Substitutions in an antibody Fv against a DUF1508 domain

The antibody considered here covers a surface where helices meet strands on a DUF1508 domain-containing protein from Actinoplanes. Nonpolar side chains on this surface are bordered by polar and charged ones. All structures are computed, and each outcome reflects a prediction about the interface, not a measurement of affinity.

Target sequence: MAERIIGAMRTADGYWRVEVVKEGRGQWFRVWHGATVVHDRAGISTVQRILGDTFDTLQPVEIESGAA

Starting Fv: VH: EVQLQQSGPELVKPGASVKISCKASGYDFTDYLLHWVKQSHGKSLEWVGYTNPYSGSTGYNQKFKSKATLTLDNSSRTAYMELRSLTSEDSAVYYCVRMSFLLFPPSKSYWGQGTTLTVSS VL: DIKMTQSPSSMYASLGERVTITCKASQGIYNWLSWFQQKPGKSPKTLIYRASNLLDGVPSRFSGSGSGQDYSLTISSLEYEDMGIYYCLQVNNFRATFGAGTKLELK

A model of the two together, with the target as the first chain:
Amino acid sequence: MAERIIGAMRTADGYWRVEVVKEGRGQWFRVWHGATVVHDRAGISTVQRILGDTFDTLQPVEIESGAA
Amino acid sequence: EVQLQQSGPELVKPGASVKISCKASGYDFTDYLLHWVKQSHGKSLEWVGYTNPYSGSTGYNQKFKSKATLTLDNSSRTAYMELRSLTSEDSAVYYCVRMSFLLFPPSKSYWGQGTTLTVSS
Amino acid sequence: DIKMTQSPSSMYASLGERVTITCKASQGIYNWLSWFQQKPGKSPKTLIYRASNLLDGVPSRFSGSGSGQDYSLTISSLEYEDMGIYYCLQVNNFRATFGAGTKLELK
């Protein structure tokens, strides 16, 4: 099944990027720092744990095709 | 199936406080924020605030910051909204809502059945 | 805080008419906008998420469009069951903002 990025967000400090990924009937998060995937197939509790206090600063951004 | 079951209607006097409950079932309680919404005159929808069951954090619409207190009991999967110093302007239907999270899943919002609050002398 | 300006506040329309309701956000919201329908005595019900995606079970006569700050809900051919109040909603930084609502009544 082909995955599709349906949304993207960054923390206000720019450190974290979080993508919303859809694959078939499932949806999950992919967490990036720079060009590195820090966590894939994450649920929301994992995103909250990784981002810590910056989680509340998430805001929508344009979807990046292959970019860091 | 996701369900949000709210406490029943309240008839209270001005100056009193009330605490409305919202019991969640059918999903992992810590995975989603719960929001509270006020509906006045059968139309006007105003966001009151949210609670995050994972972290315990809350956020408030500034308009309601002195009026409402949002709390959680994770062990019973229940969210609470306390409204204080009630006036007739607080008479409304109040909803708890698991909204579409900013991050997109699920696509659907789940609303409680509403709690009617009537503040009358 | 993002403000949502919804128009019109109410309207009368005939069966079979095309109906368009608009919401304008005070800043770009990247299509993170939902449309809701509320019938009398009921909780609101989601029709459209992420600006243009219909929920399963929503009739195809409903469509959503827009980008940036400007968004629309269209009913291509009004049916009797479509009467009610329609709202737009955006959520940013977990803070939600509703449009003021559009009451749709049969002419």

Antibody residues carry the prefix H: or L: for the heavy or light chain, and target residues have no prefix. Numbering runs sequentially along each chain. In the starting model, CDR-H3 lies against Met9, Gln27, Ile44, Phe55 and Pro60, CDR-H2 meets Gln48, and the light chain reaches Ile6, Gly7, Phe55, Asp56 and the stretch from Pro60 to Glu62. Each mutant is made from, and compared with, the baseline, the best design so far.

The substitution H:P105Q, in CDR-H3, leaves predicted binding essentially unchanged. The proline rests against Gln27, whereas the glutamine finds no lasting partner. This contact appears to contribute little in the starting design, which remains the baseline.

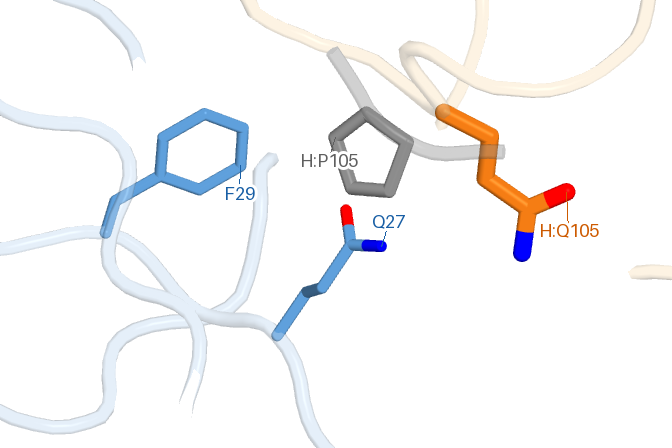
H:P105Q near Gln27 and Phe29, with the old side chain in gray, the new one in orange and target residues in blue. In every panel, a dashed line is a polar contact in that particular model; only those that persist from model to model count as bonds in the text.

Together, H:S57K in CDR-H2 and H:L102F in CDR-H3 are predicted to strengthen binding. H:Ser57 only grazes Asp56, but the longer, positively charged lysine forms a salt bridge with Asp53 and a hydrogen bond to its backbone. H:Phe102 lies against Met9 and Pro60, as the leucine did, with a broader nonpolar face. Nearby, H:Tyr50 gains a hydrogen bond to Asp56. Either substitution could account for the gain, and both enter the baseline.

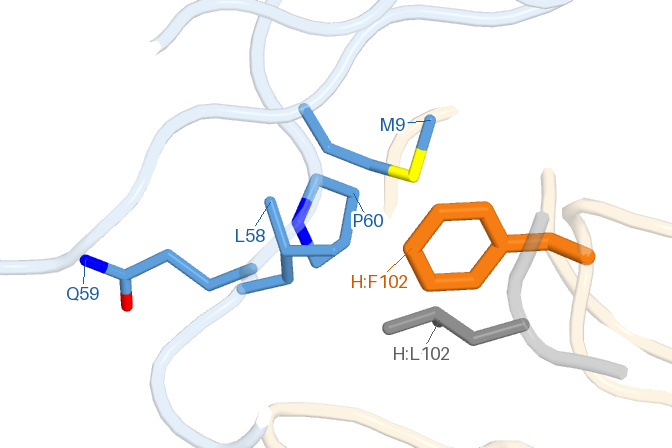
H:L102F beside Met9, Leu58, Gln59 and Pro60.

With L:R50Y, in CDR-L2, predicted binding stays about level. The tyrosine keeps the arginine's contact with Ile6 and adds a hydrogen bond to its backbone, while H:Asp31 gains a hydrogen bond to Ser45 and L:Trp32 reaches Met9. Additional contacts do not necessarily make a better design, and the arginine is retained.

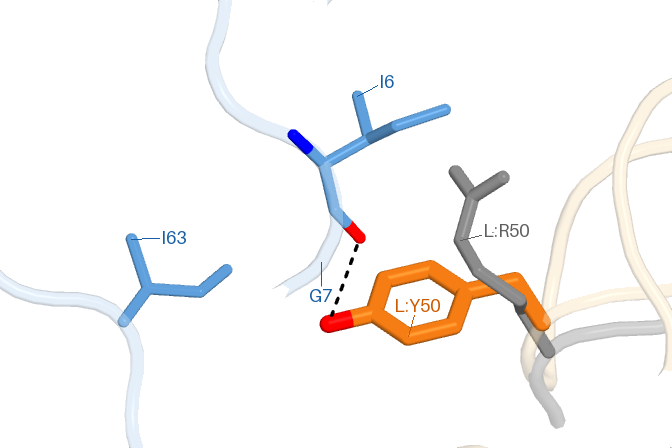
L:R50Y beside Ile6, Gly7 and Ile63.

The mutant H:K57N also shows no appreciable change in predicted binding. Asparagine gives up the interactions with Asp53 and hydrogen-bonds to Asp56 instead, and L:Trp32 again reaches Met9. The salt bridge thus seems replaceable, perhaps because either polar side chain can find an aspartate here. The baseline keeps its lysine.

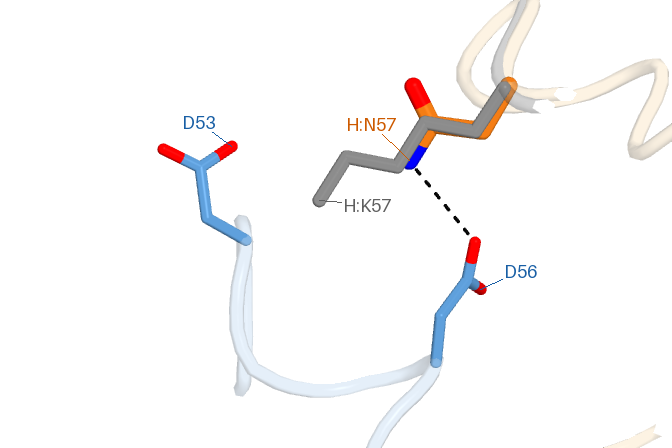
H:K57N with Asp53 and Asp56.

In CDR-H3, H:P106T is predicted to strengthen binding. Proline has no polar side-chain group and only brushes Gln27, whereas threonine forms a hydrogen bond with it. H:Leu103 also gains contact with Phe55, so the benefit may come from the new bond, from a resettling of the loop, or from both. This mutant becomes the baseline.

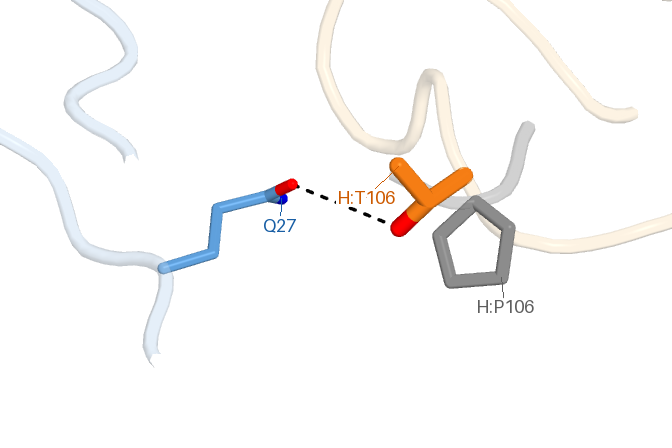
H:P106T next to Gln27.

The combination of H:F104M and H:P105G is predicted to weaken binding. H:Phe104 lies against Ile44 and H:Pro105 against Val20 in the baseline; the methionine meets Met9 instead, and the glycine scarcely reaches Gln27. H:Phe102 trades Pro60 for Phe29, and H:Leu103 loses Met9 and Phe55. Replacing two rings with flexible residues probably loosens the loop's fit, although their effects cannot be separated. Neither is kept.

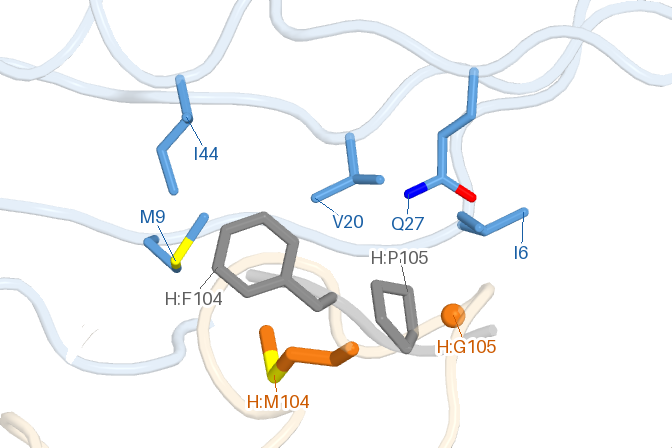
H:F104M and H:P105G among Ile6, Met9, Val20, Gln27 and Ile44.

For H:N52D, in CDR-H2, the prediction is much weaker binding. H:Asn52 hydrogen-bonds to both Gln48 and Asp56, and without it the complex cannot be modelled reliably. Aspartate has nearly the same shape, but it lacks the amide's hydrogen-bond donor and would put a negative charge near Asp56, a plausible reason for the loss. The asparagine stays.

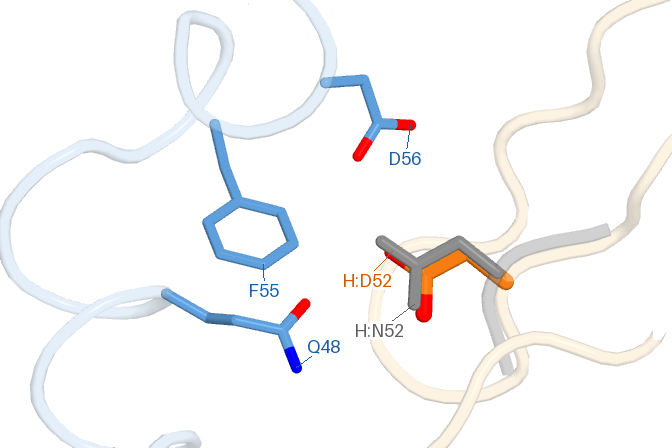
H:N52D laid onto the baseline pose, with Gln48, Phe55 and Asp56.

Two positions along, H:Y54G is predicted to weaken binding sharply. The tyrosine ring rests on Gln48, which glycine can hardly reach. H:Lys57 also loses its hydrogen bond to the Asp53 backbone, and a new backbone hydrogen bond between L:Asn93 and Leu58 does not compensate. The ring probably both covers the helix surface and steadies CDR-H2, and it is retained.

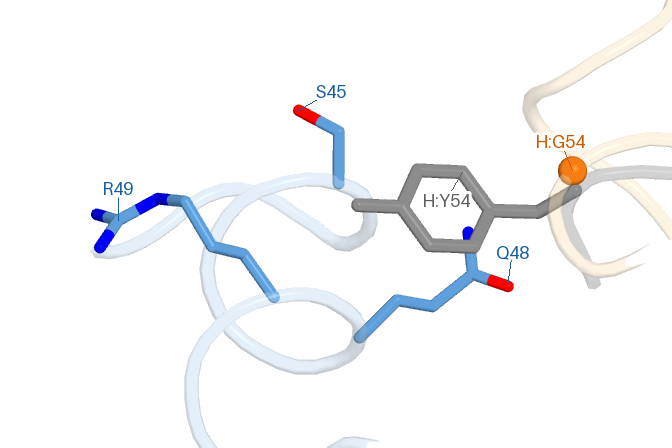
H:Y54G opposite Ser45, Gln48 and Arg49.

H:N52I likewise causes a large drop in predicted binding and is set aside. No dependable pose emerges, but an isoleucine side chain cannot hydrogen-bond to Gln48 or Asp56. Because it is uncharged, repulsion cannot be the whole explanation at this position; the amide itself appears to matter.

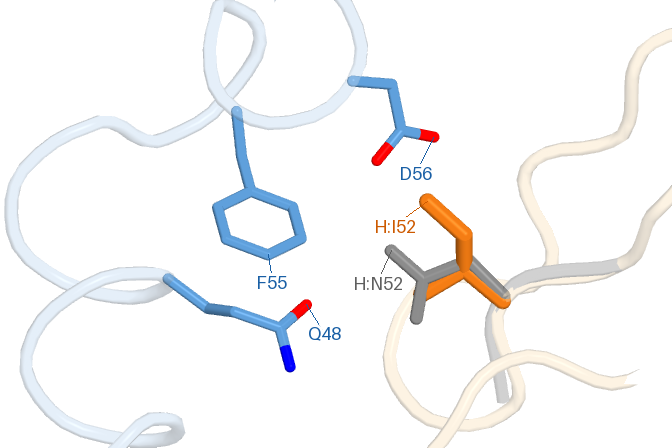
H:N52I superimposed on the baseline pose, near Gln48, Phe55 and Asp56.

Pairing H:Y50K with H:N52W is predicted to weaken binding greatly, and the baseline stands. Both original residues hydrogen-bond to Asp56, and the mutant's placement on the target is uncertain. Lysine might in principle pair with the aspartate, but tryptophan is far bulkier than the amide it replaces. The individual effects are unresolved.

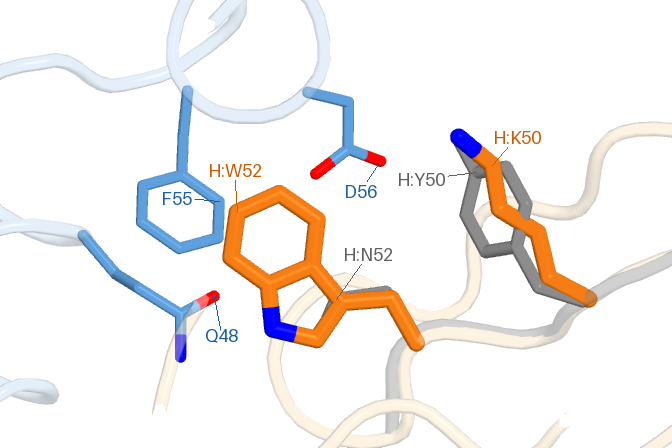
H:N52W and H:Y50K laid onto the baseline pose, with Gln48, Phe55 and Asp56.

The CDR-H3 substitutions H:L103P and H:T106Q are together predicted to strengthen binding. H:Leu103 contacts Met9, Phe29, Ile44 and Phe55, and H:Thr106 hydrogen-bonds to Gln27, yet neither replacement holds a steady contact. Instead, the antibody shifts on the target. H:Phe101 gains Ile44, Gln48 and Phe55, while the contacts of H:Tyr50 with Asp56, H:Phe102 with Pro60 and H:Phe104 with Ile44 disappear. In the new arrangement H:Phe102 covers the patch that the leucine occupied, and H:Phe104 lies on Ile6 and Val20. A reshaped loop may present its aromatic rings better, though neither substitution can be credited alone. Both join the baseline.

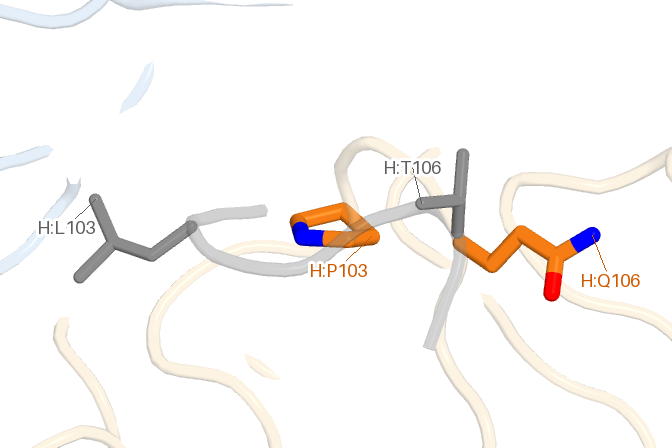
H:L103P and H:T106Q, with the previous antibody laid onto the new pose and no target residue close enough to be drawn.

On this baseline, H:P105Q is predicted to weaken binding and is not adopted. The proline's contact with Gln27 gives way to glancing approaches to Val20, Gln27 and Phe29. H:Phe104 gains Met9, but H:Phe102 loses Ile44. The same substitution was neutral in the starting design, which suggests that its cost depends on the surrounding loop and pose.

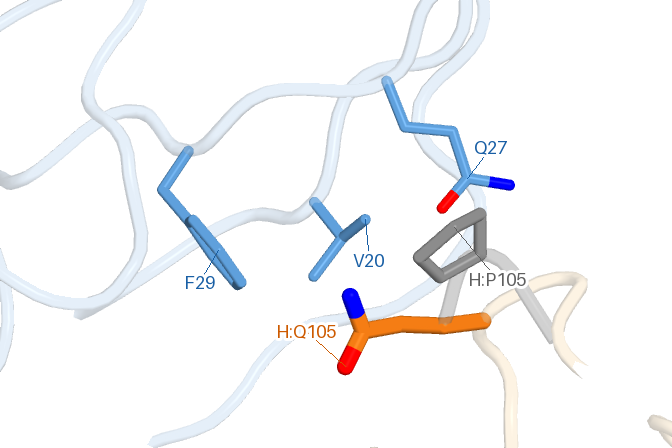
H:P105Q near Val20, Gln27 and Phe29.

Predicted binding falls steeply with H:N52M. The asparagine, which hydrogen-bonds to Gln48 in this baseline, gives way to a flexible but largely nonpolar side chain, and no reliable pose results. The apparent need for the amide survives the shift, so it stays.

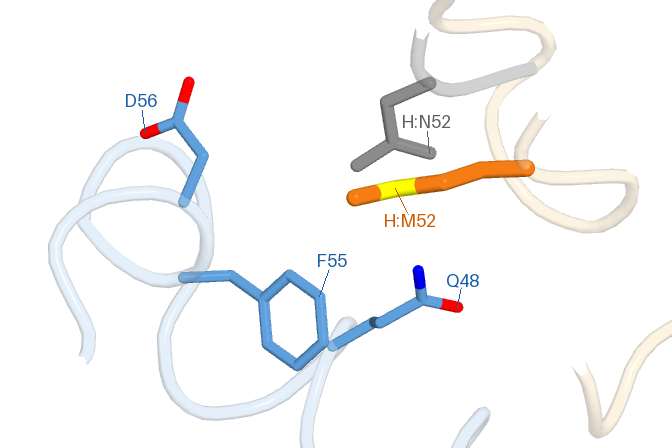
H:N52M with Gln48, Phe55 and Asp56.

The mutant carrying H:F102Y and the CDR-L1 substitution L:Y30I is predicted to bind much more weakly. H:Phe102 sits among Met9, Phe29, Ile44, Phe55 and Leu58. Tyrosine keeps Met9 and Leu58 but otherwise lies toward Gln59 and Pro60, and it hydrogen-bonds to the Leu58 backbone. At L:30, contact moves from Pro60 to Val61 and Glu62. H:Tyr50 regains Asp56, but H:Phe101 loses Gln48 and H:Phe104 loses Ile6 and Val20. A hydroxyl may suit the nonpolar patch poorly, although the light-chain change could also be responsible. Both are discarded.

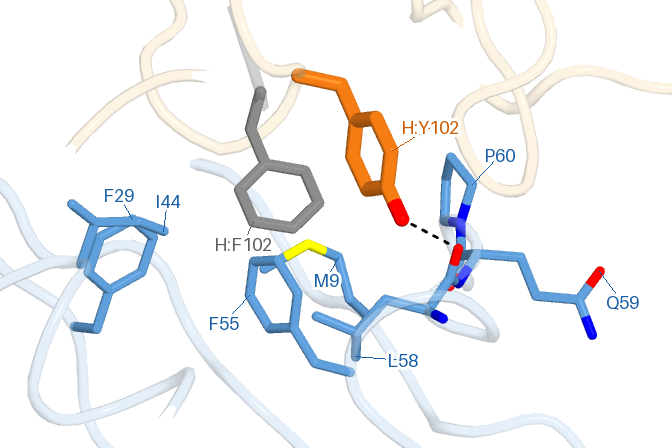
H:F102Y with Met9, Phe29, Ile44, Phe55 and Leu58 through Pro60.

In CDR-H2, H:Y54E together with H:K57R is predicted to weaken binding severely. The glutamate leaves the tyrosine's place on Gln48 for Ser45 and Arg49, forming a salt bridge with Arg49 and a hydrogen bond to the Thr46 backbone. The arginine lies against Gln48 and Gly52, without the lysine's bonds to Asp53. The pose shifts: the CDR-H1 backbone gains hydrogen bonds to Ser45, but H:Asp31 loses Ile44 and H:Phe101 loses Gln48 and Phe55. New polar bonds apparently fail to repay the lost packing. The result is consistent with H:Y54G, though the arginine may contribute, and the baseline is unchanged.

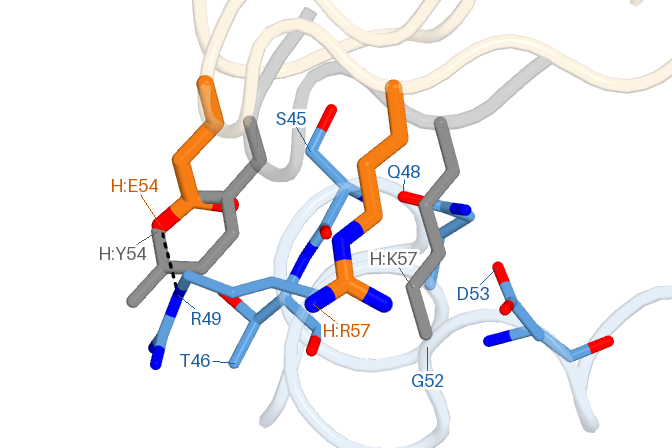
H:Y54E and H:K57R with Ser45, Thr46, Gln48, Arg49, Gly52 and Asp53, the previous antibody laid onto the new pose.

Combining H:N52S with H:F102L also produces far weaker predicted binding, and neither is carried forward. The pose is too uncertain for contacts to be read. Serine may be too short to stand in for the amide at Gln48, and leucine offers less surface to the patch around Phe29 and Phe55. Since the starting design accommodates H:Leu102, the serine is the likelier cause, but this mutant cannot establish that.

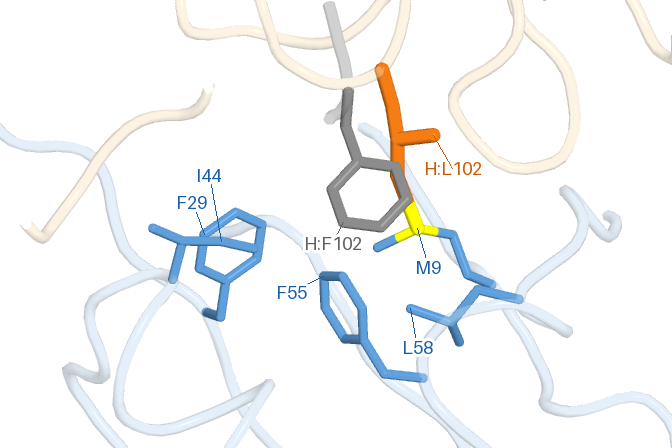
H:F102L among Met9, Phe29, Ile44, Phe55 and Leu58.

H:P105Y makes little difference to predicted binding. The tyrosine preserves contact with Gln27, adds a hydrogen bond to it through its own backbone, and reaches Lys22, while H:Phe104 gains Met9. A ring that still rests on Gln27 seems an adequate replacement, but offers no clear advantage, so the proline remains.

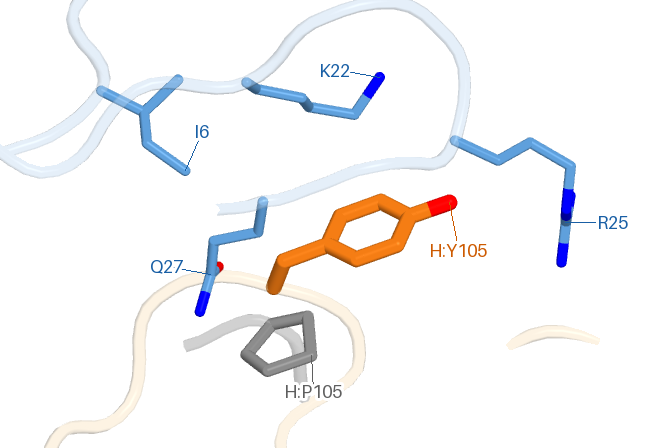
H:P105Y near Ile6, Lys22, Arg25 and Gln27.

In CDR-H1, H:L33P is predicted to strengthen binding. Neither leucine nor proline makes lasting contact with the target, so direct contacts do not explain the gain. In the neighboring CDR-H2, H:Tyr50 and H:Ser55 gain hydrogen bonds to Asp56, while H:Lys57 loses its salt bridge with Asp53. The proline may act indirectly by adjusting how the loops sit, and it enters the baseline.

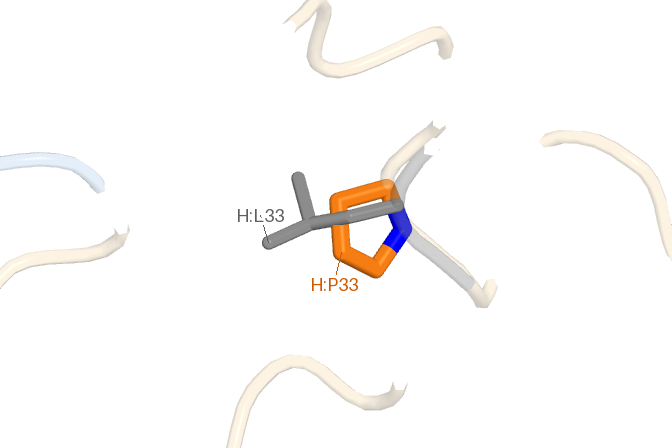
H:L33P, with no target residue close enough to be drawn.

This baseline is the best design of the series. Relative to the starting Fv it carries H:L33P, H:S57K, H:L102F, H:L103P and H:P106Q. It is predicted to bind far more strongly, and its interface is modelled with confidence.

Final Fv: VH: EVQLQQSGPELVKPGASVKISCKASGYDFTDYPLHWVKQSHGKSLEWVGYTNPYSGKTGYNQKFKSKATLTLDNSSRTAYMELRSLTSEDSAVYYCVRMSFFPFPQSKSYWGQGTTLTVSS VL: DIKMTQSPSSMYASLGERVTITCKASQGIYNWLSWFQQKPGKSPKTLIYRASNLLDGVPSRFSGSGSGQDYSLTISSLEYEDMGIYYCLQVNNFRATFGAGTKLELK

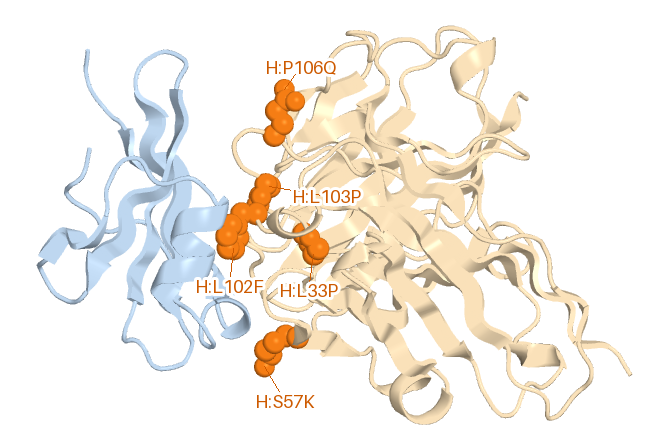
The final complex, with the target in pale blue, the antibody in pale orange and the side chains that differ from the start as orange spheres.

The predictions favor a binder that covers this target's nonpolar surface with aromatic rings. H:Phe102 meets Met9, Phe29, Ile44, Phe55 and Leu58, flanked by H:Phe101 on Ile44, Gln48 and Phe55, and by H:Phe104 on Ile6, Gly7 and Val20. The light chain extends this cover, with L:Tyr30 and L:Trp32 around Pro60 and L:Phe94 on Phe55 and Asp56. At the polar border, the clearest preferences are for asparagine at H:52, hydrogen-bonded to Gln48 and Asp56, and for a tyrosine ring at H:54 over Gln48 and Arg49. The hydroxyl side chains at H:50 and H:55 supply further bonds to Asp56.

There is more latitude at H:57, where lysine or asparagine serves, at L:50, which accepts arginine or tyrosine, and at H:105, where proline or tyrosine suits the shifted pose. Prolines at H:33 and H:103 accompany predicted gains without steady target contact, so loop shape deserves attention too. The predictions argue against replacing H:Asn52, removing the ring at H:54, or accepting new hydrogen bonds and salt bridges at the expense of the aromatic packing of CDR-H3.